The starting design is an 81-residue helical minibinder that lays its first and third helices against a molybdopterin-biosynthesis sulfur carrier from Kickxellaceae.

Target: MVSVKVLYFASARDAAKNLEYETVTLSEDTGPRMTSVVDAITRRHPGLAAVLQTAAFSHNQVYCSGDDLEDIQVKDGDEIGIIPPVSGG

Starting binder: QNARDIIEKLLKSLNKIREEKSVKLLEELRKEVEENIKKFKDEKAIRDYKEIALYFLNKLKEEGIVDPEKIEKIIKIVENQ

Modelled complex:
């Protein structure tokens, strides 16, 4: 099993039951990636689906492009940031 | 759009500081953060931006790869915005 710490910033926190963070456990069978984390947190918090469409992501404090999420493997103890835009438009 | 660009630019600036371990890039980051805060008209947007910036600045300080005293000065400036 792979356990990661997911951090919810700003409106992501609102959509994640006001959690600042949570631990998410993933199966090693599929070689979990950043997309595995996104799928897991969307199932836990359906309200994140809208937030995740525009959020930036970090993997161990390093910015990840949304295009790269499928290619980034996660390891036990990794920290994943969900960082939405901060403008009201 | 514009709001997405501001967060992405902040995070990319932090990536570059980690990669280059550059005090000059830290000073550029400080200016970026101050300018962005002035652009926001909404107090919630300012608080959220500051929260994000402070989180990553504190992590950068803890990593010890760039002069932590200079990072601490930036943290204090951002806190006072």
């Amino acid at each position: 099993m792979v356990s990661v710490k997911v951090l919810y910033f700003a409106s992501a926190r609102d959509a994640a039951k006001n959690l600042e963070y949570e631990t998410v456990t993933l199966s090693e069978d599929t070689g979990p990636r950043m997309t595995s984390v996104v799928d897991a947190i969307t199932r836990r918090h359906p309200g994140l689906a809208a937030v995740l469409q525009t959020a930036a992501f970090s993997h161990n404090q390093v910015y990840c492009s949304g295009d790269d999420l499928e290619d980034i493997q996660v390891k036990d103890g990794d920290e994943i940031g969900i960082i939405p835009p901060v403008s009201g438009g | 759009q514009n709001a997405r660009d501001i967060i992405e630019k902040l995070l990319k600036s932090l990536n570059k500081i980690r990669e280059e371990k550059s005090v000059k890039l830290l000073e550029e980051l400080r200016k970026e953060v101050e300018e962005n805060i002035k652009k926001f008209k909404d107090e919630k947007a300012i608080r959220d931006y500051k929260e994000i910036a402070l989180y990553f600045l504190n992590k950068l300080k803890e990593e010890g790869i760039v002069d932590p005293e200079k990072i601490e000065k930036i943290i204090k400036i951002v806190e006072n915005q």

Helix 1 runs past the target's Y63 and I83, helix 3 covers target F9, and both reach V86 in the target's tail. Every complex here is a computer model, and every outcome is a prediction drawn from those models. Each trial makes one swap in the template, the best design so far.

Q: Binder D48, in helix 3, touches target A10 and V86. What does D48E do?

A: The ranking holds level, so the template stays. Glutamate keeps both contacts but brings its negative charge near target D14, which may cancel any benefit of the extra reach.

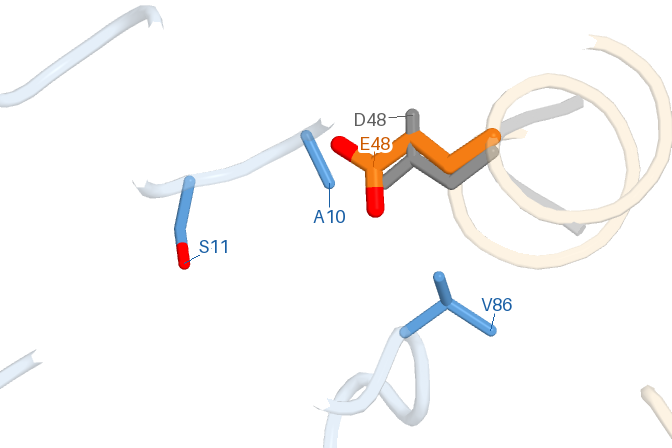
D48E beside target A10, S11 and V86, with the old side chain gray, the new one orange and target residues blue. Throughout, dashed lines are the polar contacts of just the one model drawn; some don't hold up in repeat predictions, and the text doesn't count them.

Q: Binder E8, in helix 1, lies against target Y63. What if E8K reverses its charge?

A: It makes no real difference and is not kept. Lysine meets the same ring, suggesting that charge matters little here.

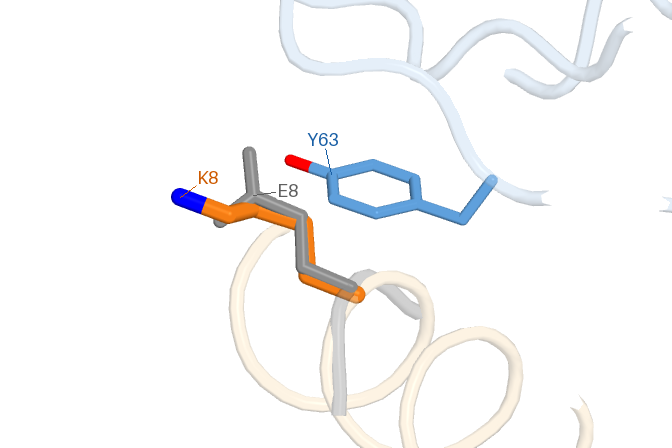
E8K with target Y63.

Q: Near the start of helix 1, binder A3 contacts target S87. How does A3S fare?

A: It ranks higher and becomes the template. Serine still touches S87, while elsewhere binder K44 and D48 gain salt bridges to target D14 and R13, and binder Y55 hydrogen-bonds to target Q61. A polar side chain may suit this spot or nudge the binder's position, though the local contact alone doesn't explain the gain.

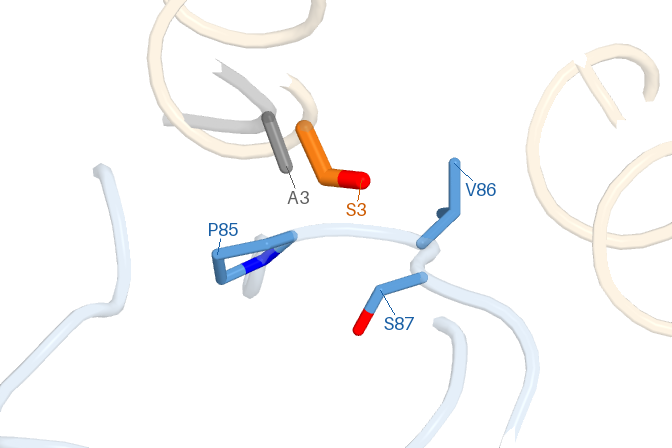
A3S with target P85, V86 and S87.

Q: Binder K12, in helix 1, also rests on target Y63. Does K12R matter?

A: The two designs rank alike, and lysine stays. Arginine keeps the contact, as might be expected of another long, positive side chain.

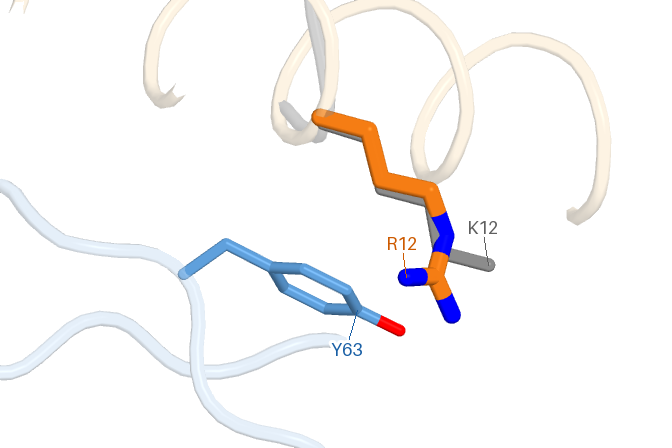
K12R with target Y63.

Q: Binder S3 sits against target S87. What comes of S3N?

A: The ranking hardly moves, so serine remains. Asparagine only grazes target P85 and S87, which suggests that a snug fit is unnecessary here.

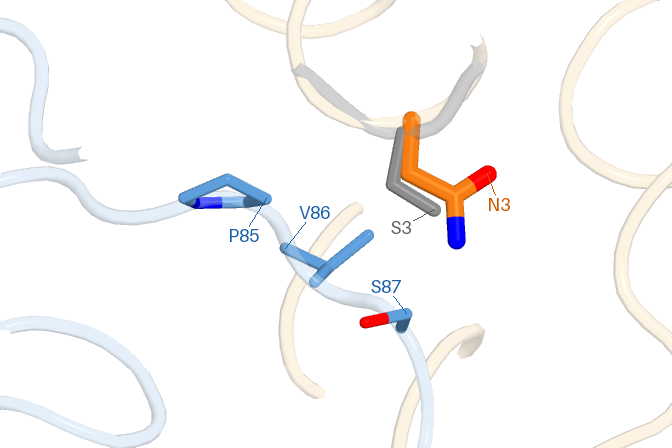
S3N with target P85, V86 and S87.

Q: Binder I7, in helix 1, meets target V86 in the template. What about I7Y?

A: This ranks far lower and is dropped. Tyrosine reaches target I83 as well as V86, but binder L11 loses I83, and binder N15 loses target V62 and its hydrogen bond to the Y63 backbone. The bulky ring probably levers helix 1 out of place.

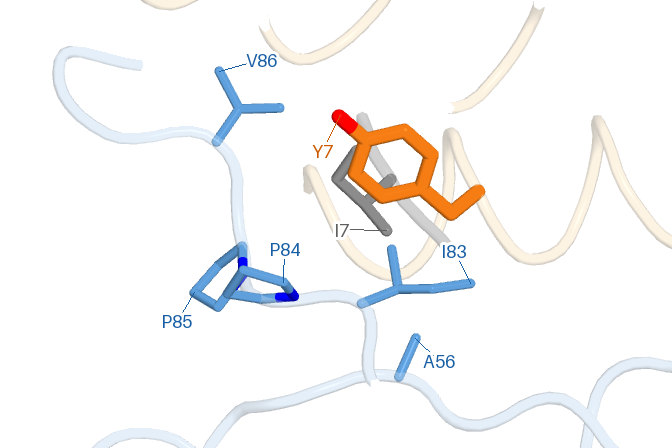
I7Y with target A56, I83, P85 and V86.

Q: Binder E8 leans on target Y63. How does the shorter side chain of E8S do?

A: It ranks lower, and glutamate stays. Serine still touches the ring, but probably covers less of it than glutamate or lysine does.

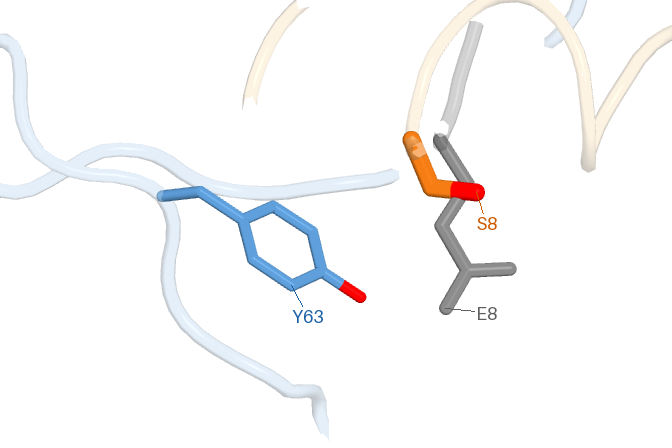
E8S with target Y63.

Q: What happens when I7V trims the binder isoleucine touching target V86?

A: The design ranks lower and is set aside. Valine keeps that contact, and binder R18 even gains a hydrogen bond to the target's Q61 backbone. With tyrosine apparently too large and valine perhaps too small, isoleucine seems to fill the space best.

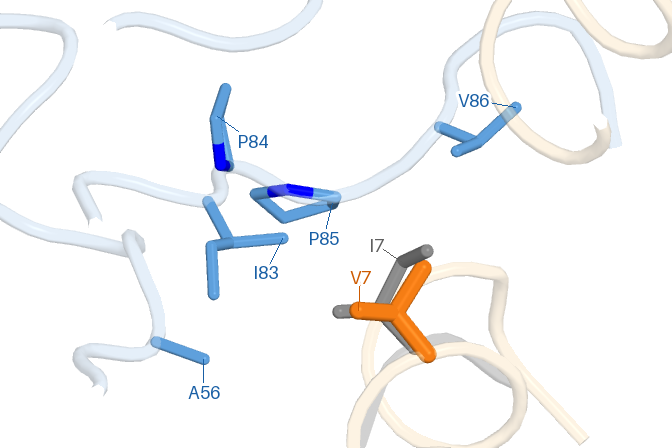
I7V with target A56, I83, P85 and V86.

Q: Binder Y49, in helix 3, presses against target V86. What is the effect of Y49L?

A: Leucine ranks lower, so tyrosine is retained. The new side chain only brushes V86, likely because it lacks the ring's reach and broad face.

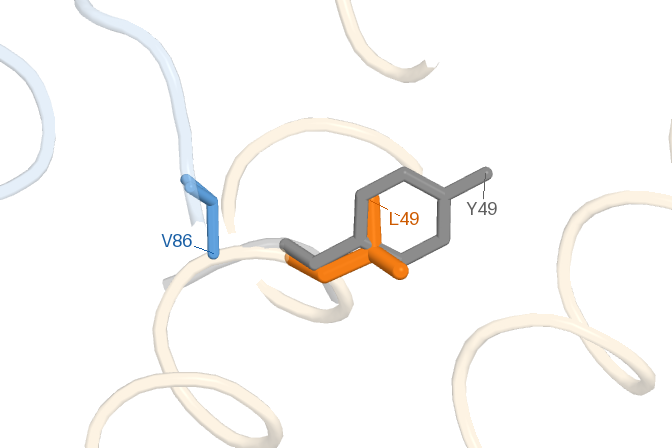
Y49L with target V86.

Q: Binder N15, in helix 1, touches target V62 and Y63 and hydrogen-bonds to the Y63 backbone. Where does N15T land?

A: It ranks higher, and the template now carries it along with A3S. Threonine keeps the hydrogen bond and the V62 contact, while binder I7 gains target I83 and binder R18 gains target Q61. The more compact side chain may let helix 1 settle closer.

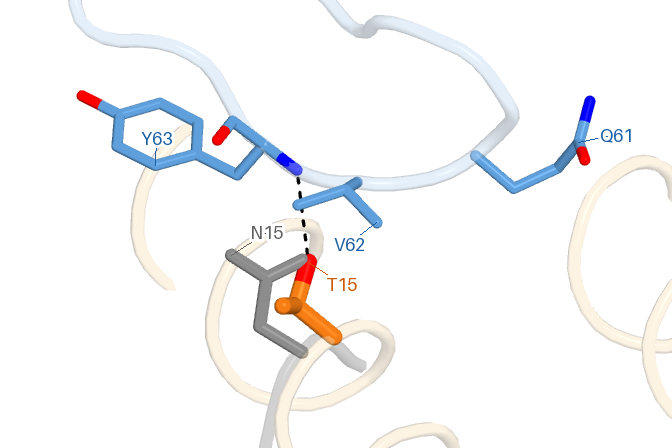
N15T with target Q61, V62 and Y63.

Q: Binder F56, in helix 3, nestles among target S58, Q61 and I83. What does F56K bring?

A: The result ranks much lower and is discarded. Lysine hydrogen-bonds to S58 and Q61 but loses I83. Those bonds probably cannot repay the loss of a nonpolar ring and the cost of partly burying a charge.

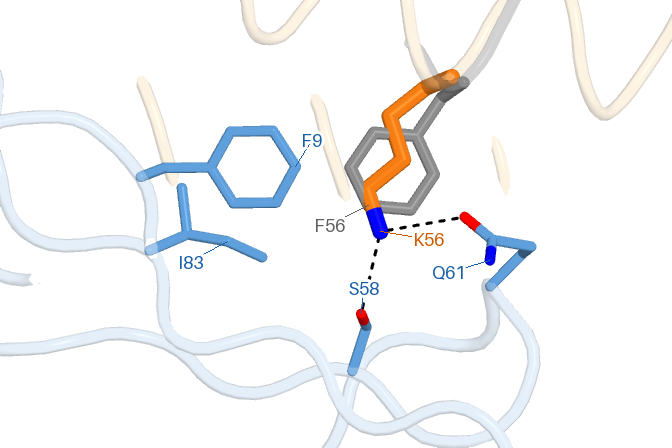
F56K with target F9, S58, Q61 and I83.

Q: From a loop, binder F40 contacts target V86. How does F40R compare?

A: It ranks lower, leaving the template as it is. Arginine leaves V86 and merely skims target S87 and G88, and the salt bridges from binder K44 and D48 disappear. The ring likely gives V86 nonpolar cover that a charged chain cannot.

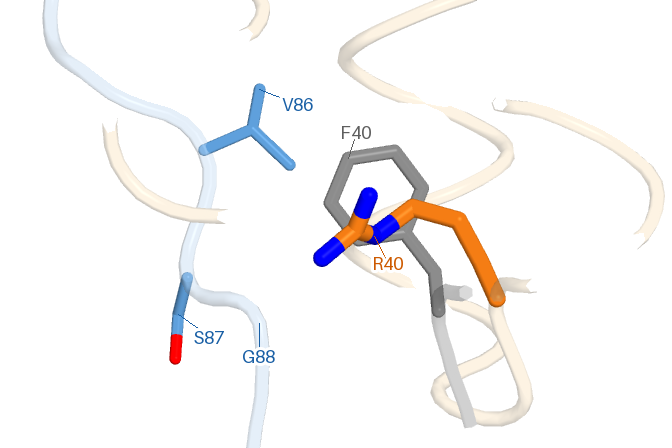
F40R with target V86, S87 and G88.

Q: Binder D42, in a loop, has no lasting contact with the target. What follows from D42H?

A: The ranking is essentially unchanged, and aspartate stays. Histidine finds no stable partner either, so the position seems peripheral.

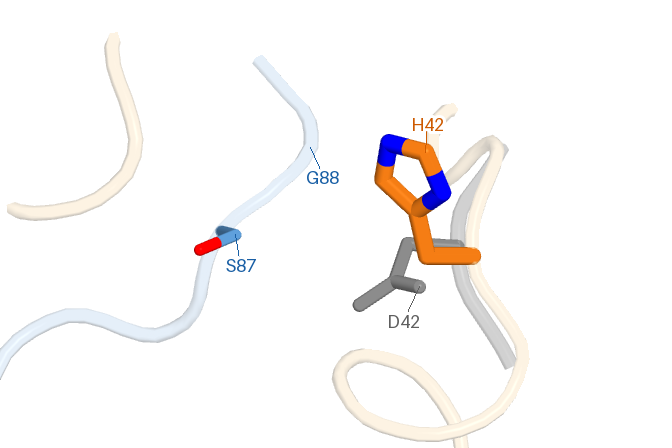
D42H with target S87 and G88.

Q: Binder T15 touches target V62 and hydrogen-bonds to the Y63 backbone. What if T15V replaces its hydroxyl with a methyl?

A: Valine ranks lower and is not adopted. It touches both V62 and Y63 but cannot form the hydrogen bond. Since the two side chains are so similar in shape, that bond is the likely difference.

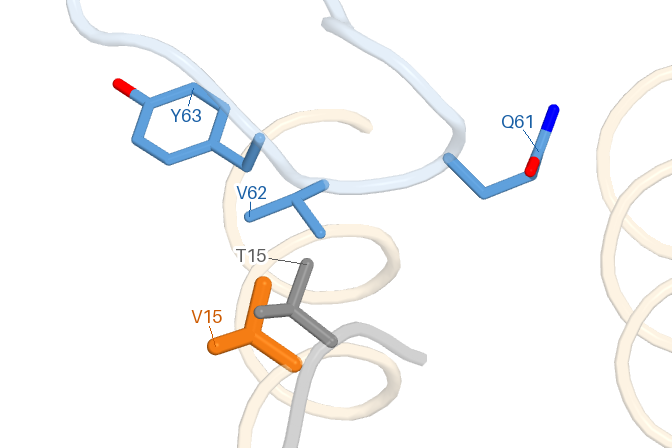
T15V with target Q61, V62 and Y63.

Q: What does D42E do for the binder's loop aspartate, which has no consistent target partner?

A: It ranks on a par with the template, which stands. Glutamate reaches target G88, but touching the end of a presumably flexible tail seems to add little.

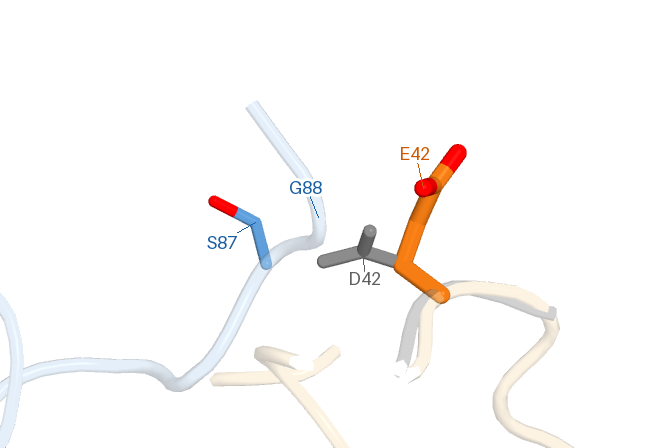
D42E with target S87 and G88.

Q: Binder K44, in helix 3, forms a salt bridge with target D14. How does K44T turn out?

A: The swap ranks lower, so lysine remains. Threonine makes no lasting target contact, binder A45 loses target V86, and binder D48 loses its bridge to target R13. This end of the helix may have loosened as a whole.

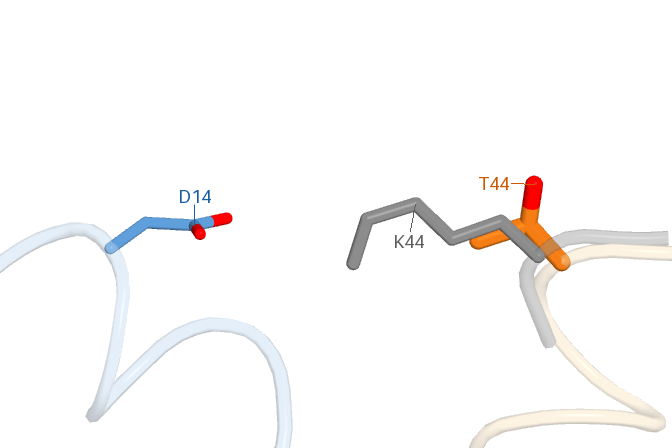
K44T with target D14.

Q: Binder D48 touches target A10 and V86 and now pairs with target R13. What about D48Y?

A: It ranks neither higher nor lower, and is not carried forward. Tyrosine keeps A10 and V86, but the R13 bridge goes, as does binder K44's bridge to target D14. The ring's larger surface may compensate, and these bridges appear not to be indispensable.

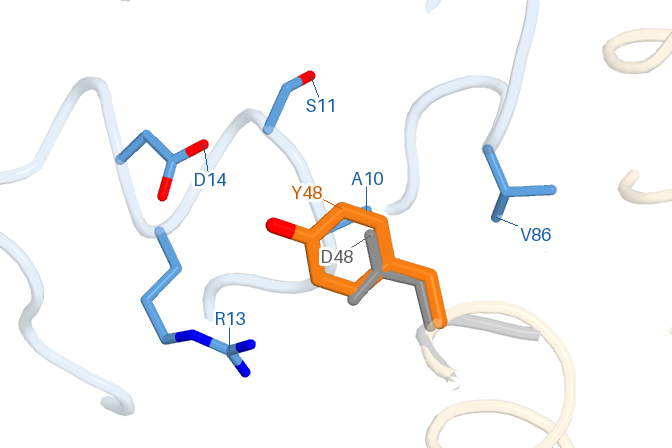
D48Y with target A10, R13, D14 and V86.

Q: Binder F56 contacts target S58, Q61 and I83. What happens with another nonpolar side chain, in F56L?

A: The design ranks far lower and is rejected. Leucine keeps only Q61, and binder T15 loses both target V62 and its backbone hydrogen bond. Taken with the lysine result, this suggests that the site needs the ring's size and shape as well as its nonpolar character.

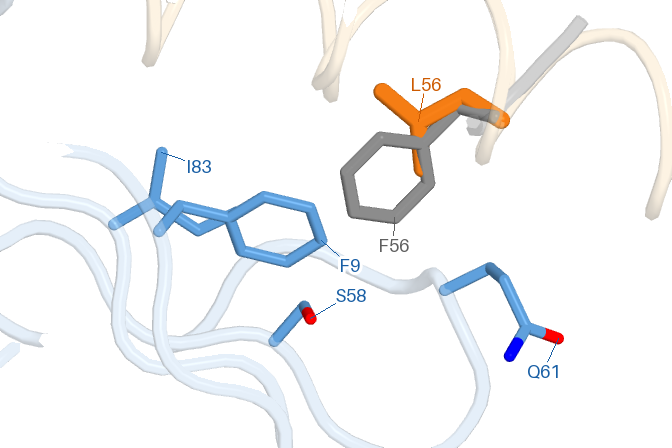
F56L with target F9, S58, Q61 and I83.

The best design overall carries A3S and N15T. It ranks higher than the start, and its interface is modelled with confidence.

Final binder: QNSRDIIEKLLKSLTKIREEKSVKLLEELRKEVEENIKKFKDEKAIRDYKEIALYFLNKLKEEGIVDPEKIEKIIKIVENQ

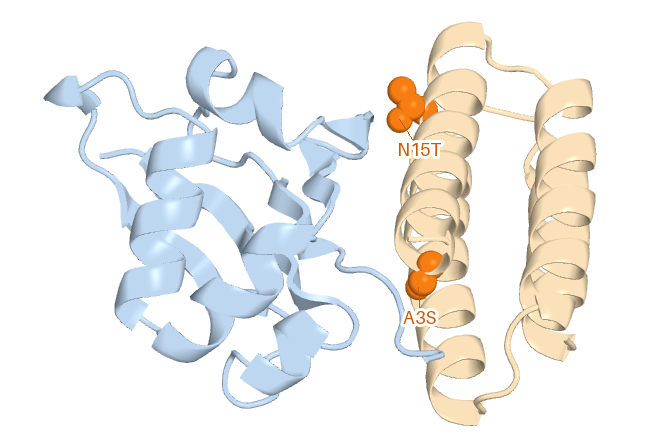
The final complex, with the target pale blue, the binder pale orange and the side chains that differ from the start as orange spheres.

So what does this target want? The predictions favor close nonpolar cover of its I83 and V86. On the binder, that means phenylalanine at 56, isoleucine at 7, and aromatic rings at 40 and 49. Binder L11, I52 and Y55 also cover this face, the last two at target F9, although no trial tests them.

Around that core, the models prefer threonine at binder position 15, compact and able to hydrogen-bond to the target's Y63 backbone. They also favor a small polar residue at binder position 3, a long side chain of either charge at 8, and lysine at 44, opposite target D14. Binder positions 12, 42 and 48 tolerate the alternatives tried.

The largest predicted losses come from replacing binder F56 or crowding position 7 with tyrosine. The models also argue against shrinking binder residues 7, 8 or 44, giving up the rings beside target V86, and removing the hydrogen bond at binder position 15.